# Fitting an antibody to an archaeal oxidase-domain protein

A surface that mixes charged and nonpolar groups poses a chemical problem: a binder gains by covering the nonpolar parts, but pays for each polar group it strips of water and leaves unpartnered. The site on this target, an archaeal pyridoxamine 5'-phosphate oxidase N-terminal domain-containing protein, was such a mixture, with acidic and basic side chains lying among aromatic rings and loop backbone.

Target sequence: MVKFTPKEIKFLKANEGCRVATSADDNPHISPVTYYFEDGYFYFATDYDTKKYFNLKKNKNIAISVDIYNPGKHKGVVVQGVSTFIEKGSEFKRLYDIFYKNFAWVRAMAWKEGEAPFVKITPKKKASWGIG

Starting antibody Fv: VH: EVQLVQSGAEVKKPGSSVKVSCKASGGYSGILILSWVRQAPGQGLEWMGAIAAVAGSTNYAQKFQGRVTITADESTSTAYMELSSLRSEDTAVYYCARVKVISRLFSYWGQGTLVTVSS VL: NFMLTQPHSVSESPGKTVTISCTRSSGSIGGLYVQWYQQRPGSAPTTVIYENNKRASGVPDRFSGSIDSSSNSASLTISGLKTEDEADYYCQSFDASTRYTVFGGGTKLTVL

All structures and outcomes here were computed rather than measured, and the predictions may be mistaken. Each step mutated the parent, meaning the best design so far, and was compared with it. Antibody residues are labelled heavy or light and numbered sequentially along each chain; residues without a chain label belong to the target.

## Step 1: light F94V

The mutation light F94V, in CDR-L3, ranked worse than the starting design and was dropped. It replaced a broad aromatic ring with a small branched side chain. Neither antibody could be placed reliably on the target, so no particular contact explained the decline.

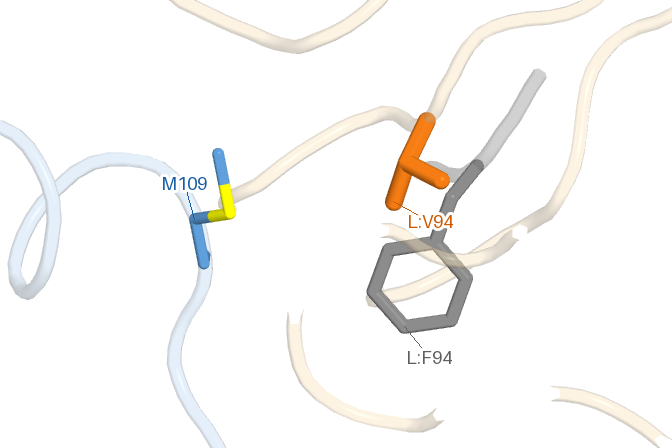
Light F94V near target M109, with the old side chain in gray, the new one in orange and the target in blue. The close-ups each come from a single predicted structure, whose polar contacts are dashed; a bond that most other predictions lack is treated as absent in the text.

## Step 2: heavy I33P

With heavy I33P in CDR-H1, the ranking hardly moved, and the parent was retained. Proline restricts the backbone and removes an amide hydrogen, but with the binding geometry uncertain before and after, the result said little about this position's needs.

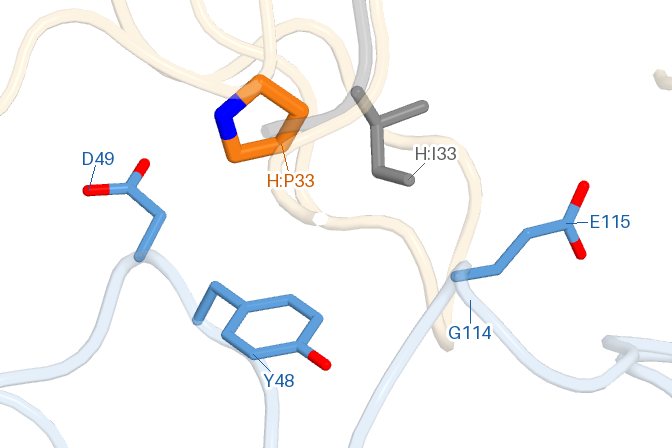
Heavy I33P with target Y48, D49, G114 and E115.

## Step 3: heavy R98E

Heavy R98E was predicted to weaken binding and was set aside. It reversed a charge at the base of CDR-H3, which might have disturbed the loop or made an acidic surface harder to approach. Neither model gave a dependable placement from which to judge.

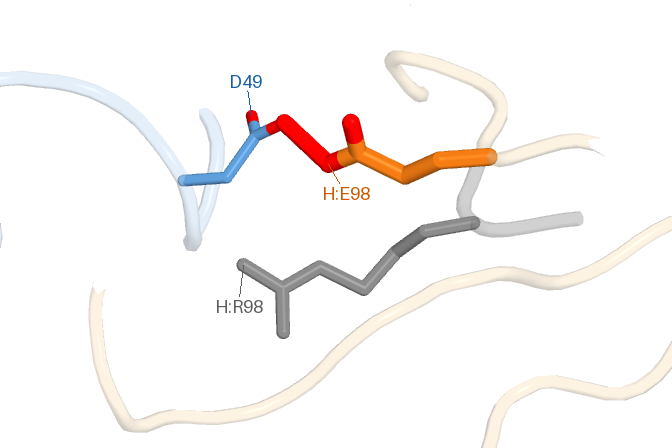
Heavy R98E beside target D49.

## Step 4: light A96V

Light A96V, in CDR-L3, ranked about level with the parent and was not kept. The parent had no settled position on the target, whereas the variant rested its valine against A110. That small nonpolar contact brought no evident advantage.

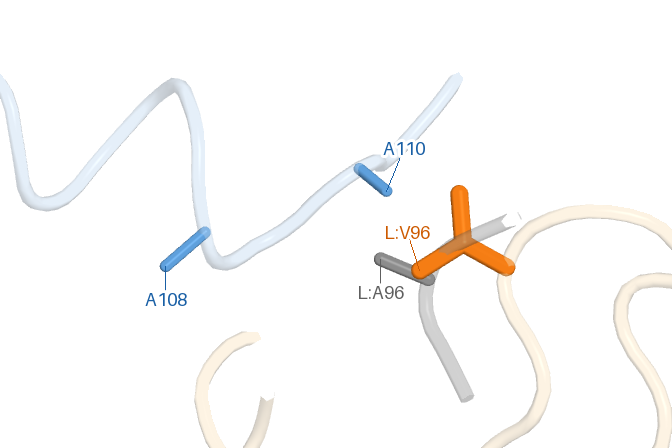
Light A96V with target A108 and A110.

## Step 5: heavy V54R + light G31R

The combination heavy V54R + light G31R ranked far better and became the parent. A defined complex replaced the uncertain one. Heavy R54, in CDR-H2, lay against target Y48 and formed a salt bridge with E87, while light R31, in CDR-L1, only grazed A104, R107 and A108.

Arginine suits a ring beside a carboxylate, offering packing surface to one and positive charge to the other. The contacts therefore pointed toward the heavy mutation, although this step could not apportion the credit.

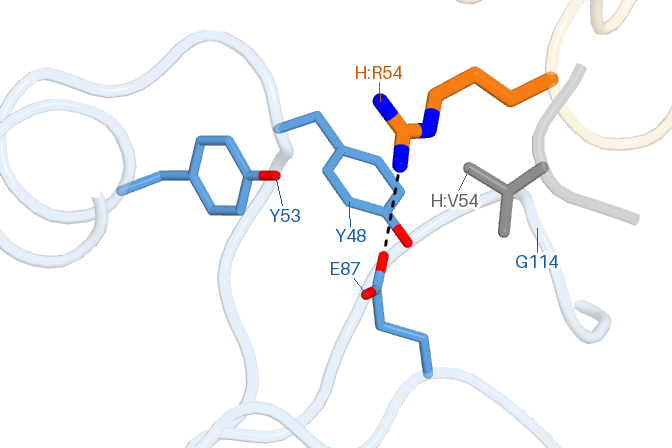
Heavy V54R among target Y48, Y53, E87 and G114.

## Step 6: light Y33T

The modelled interface improved with light Y33T, which was carried forward. This CDR-L1 tyrosine had pressed against target W105 and M109; threonine merely brushed M109. Elsewhere, heavy K100 gained packing against D47 and a hydrogen bond to the D49 backbone, while heavy R104 lost its hydrogen bond to the A110 backbone. Removing the bulky ring may have let CDR-H3 settle more favorably, outweighing the local loss.

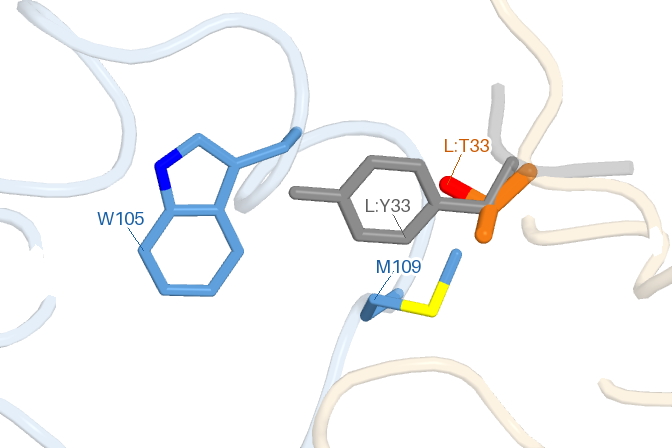
Light Y33T with target W105 and M109.

## Step 7: heavy R54S

Heavy R54S ranked worse, so arginine stayed. Serine formed a hydrogen bond to the backbone of target G114 but gave up the Y48 packing and the E87 salt bridge. A short, neutral side chain apparently replaced only part of what arginine had supplied.

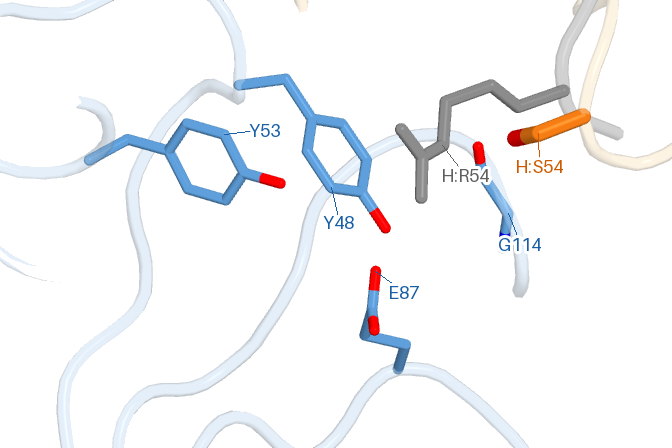
Heavy R54S with target Y48, Y53, E87 and G114.

## Step 8: heavy R54I

Heavy R54I was predicted to weaken binding greatly and was discarded. Isoleucine still lay against target Y48 but could not pair with E87, and heavy R104 lost its packing against M109. Covering the ring seemed insufficient without a polar interaction, which might also explain why serine had fared less badly.

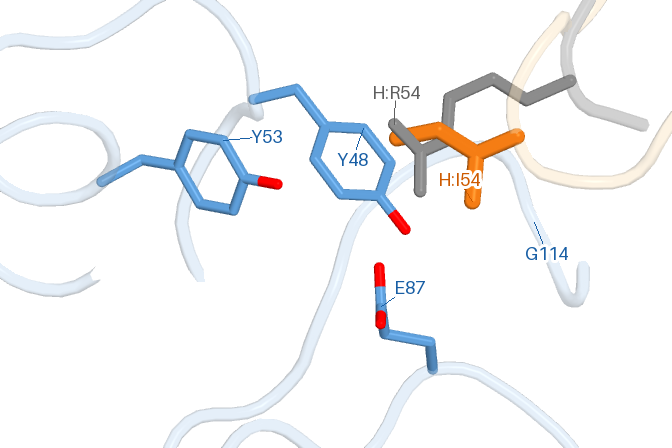
Heavy R54I near target Y48, Y53, E87 and G114.

## Step 9: heavy R54Q + light R31Q

With heavy R54Q + light R31Q, the modelled interface deteriorated sharply, and the parent stood. Heavy Q54 kept the Y48 contact without the E87 salt bridge. Light Q31 skimmed R107 and A108, much as the arginine had skimmed A108.

Neighboring contacts also shifted. Heavy I102 reached M109 and light L32 reached A108, but heavy K100 no longer packed against D47. Heavy R104 exchanged its packing and hydrogen bond at M109 for a hydrogen bond to the A110 backbone. The decline fitted a need for positive charge at heavy position 54, though the light mutation could have contributed.

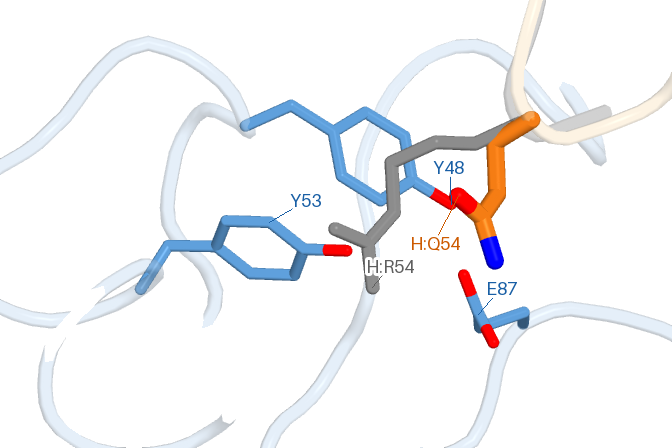
Heavy R54Q with target Y48, Y53 and E87, the parent superimposed on the variant's pose.

## Step 10: heavy R104D

The CDR-H3 mutation heavy R104D ranked far worse and was rejected. Arginine had lain against target M109, donated a hydrogen bond to its backbone and formed a salt bridge with E115. With aspartate, no reliable complex emerged. The short acidic side chain could not donate that bond and would probably have repelled E115.

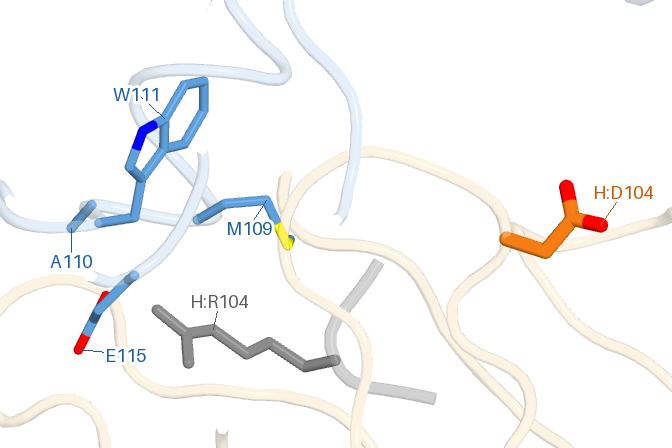
Heavy R104D with target M109, A110, W111 and E115, the variant superimposed on the parent's pose.

## Step 11: heavy I102L

Heavy I102L was predicted to strengthen binding and joined the parent. Leucine preserved this CDR-H3 residue's packing against target T46, D47 and W105, along with its backbone hydrogen bond to D47, and additionally reached A45 and W111. Because the two side chains are isomers, the gain probably came from shape: branching farther from the backbone seemed to fit this largely nonpolar patch more closely.

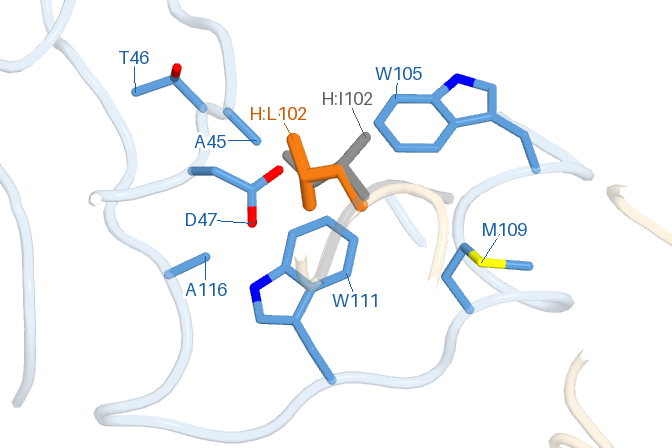
Heavy I102L among target A45, T46, D47, W105, M109, W111 and A116.

## Step 12: heavy L32V

Predicted binding was essentially unchanged by heavy L32V, so leucine remained in CDR-H1. It had touched target Y48 and D49, whereas the shorter valine reached only Y48. Nonpolar packing against the aspartate apparently added little.

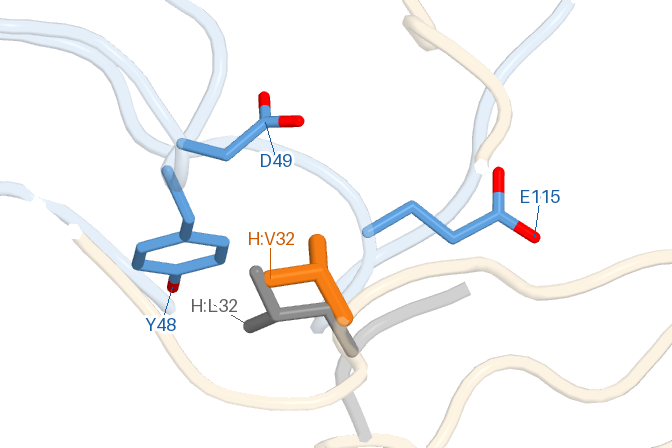
Heavy L32V with target Y48, D49 and E115.

## Step 13: heavy S103Y + light A96I

Together, heavy S103Y + light A96I ranked far worse, and neither was kept. The tyrosine, like the serine before it, made only glancing contact with target M109. Light I96 extended alanine's contact with A108 to M109 and A110, but heavy K100 lost its packing against D47, as did heavy V101 against A116. Added bulk may have displaced CDR-H3, though neither mutation could be blamed alone.

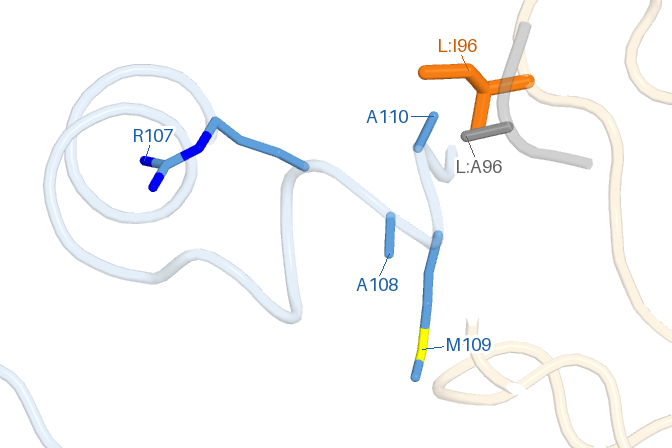
Light A96I beside target R107, A108, M109 and A110.

## Step 14: heavy V101R + light A96Y

Heavy V101R + light A96Y was predicted to weaken binding severely and was dropped. In the parent, heavy V101 had nestled against target W111, E115 and A116 while its backbone hydrogen-bonded to D47, and light A96 had rested on A108. The variant could not be positioned with confidence. Crowding by either larger side chain was plausible, but there were no dependable contacts to confirm it.

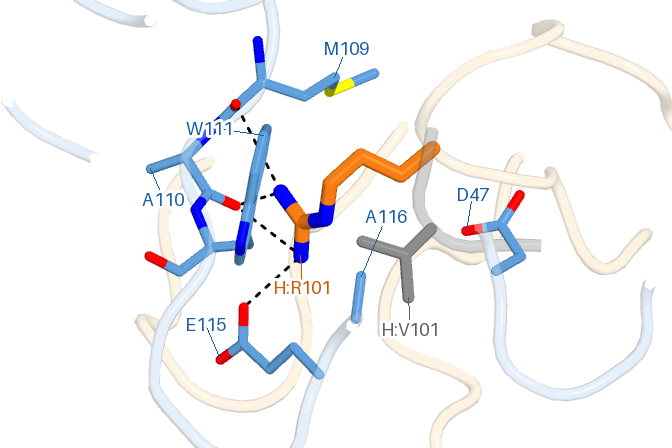
Heavy V101R with target D47, M109, A110, W111, E115 and A116.

## Step 15: heavy V101F + heavy S103W

The modelled interface deteriorated markedly under heavy V101F + heavy S103W, leaving the parent in place. Heavy F101 scarcely reached target D47 and lost valine's backbone hydrogen bond and its packing against W111, E115 and A116. Heavy W103 met E115, whereas serine had brushed M109. Heavy K100 also lost its D47 packing and its bond to the D49 backbone, and heavy L102 left A45. One or both aromatic groups probably pushed the loop out of position.

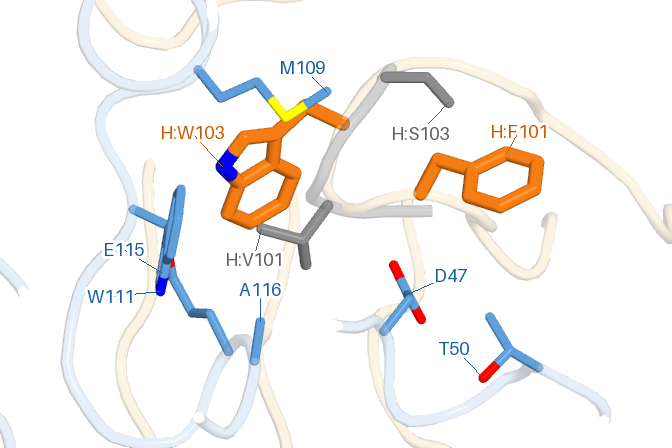
Heavy V101F + heavy S103W with target D47, T50, M109, W111, E115 and A116.

## Step 16: heavy I33Y

Heavy I33Y ranked better and was adopted. Tyrosine packed against target E115 just as isoleucine had, so the local contact did not explain the gain. Elsewhere, heavy R54 acquired a hydrogen bond to Y53 and heavy K100 a salt bridge with D49, while heavy A55 lost contact with G114. The ring may have adjusted how the heavy loops sat, favoring these polar interactions.

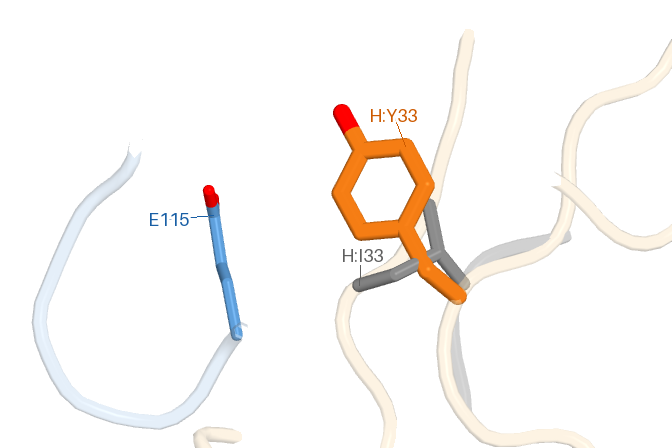
Heavy I33Y beside target E115.

## Heavy I33Y + heavy V54R + heavy I102L + light G31R + light Y33T

The design carrying these mutations was the best of the series. It ranked far better than the start, and its interface was predicted with confidence.

Final sequence: VH: EVQLVQSGAEVKKPGSSVKVSCKASGGYSGILYLSWVRQAPGQGLEWMGAIAARAGSTNYAQKFQGRVTITADESTSTAYMELSSLRSEDTAVYYCARVKVLSRLFSYWGQGTLVTVSS VL: NFMLTQPHSVSESPGKTVTISCTRSSGSIGRLTVQWYQQRPGSAPTTVIYENNKRASGVPDRFSGSIDSSSNSASLTISGLKTEDEADYYCQSFDASTRYTVFGGGTKLTVL

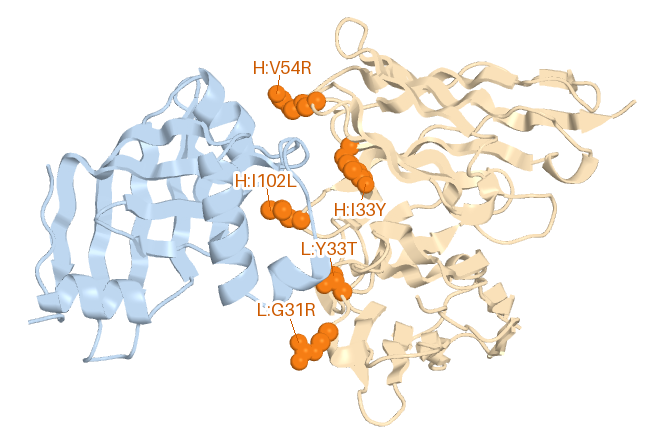
The whole final complex, with the target in pale blue, the antibody in pale orange and side chains differing from the start as orange spheres.

The predictions favored an interface centered on CDR-H3. Compact aliphatic side chains, heavy V101 and heavy L102, covered the patch around target W105, W111 and A116 while their backbones bonded to D47. Basic side chains met the surrounding acids: heavy R54 paired with E87, heavy R98 and heavy K100 with D49, and heavy R104 and light R99 with E115. Charge matching remained imperfect, since light R31 lay near R107 and light R99 near K112.

Aromatic residues supported this core. Heavy Y28, never varied, lay against T50, K51 and F54 and hydrogen-bonded to K51, while heavy Y33 met E115 and light F94 met M109.

The predictions disfavored removing the charge at heavy position 54, reversing it at heavy positions 98 or 104, and replacing light F94 with valine. They preferred threonine to tyrosine at light position 33 and argued against bulk at heavy positions 101 and 103 and light position 96, although that warning rested on paired mutations. Above all, they favored a closely fitted nonpolar loop flanked by long, positively charged side chains, with neighbors small enough to leave it room.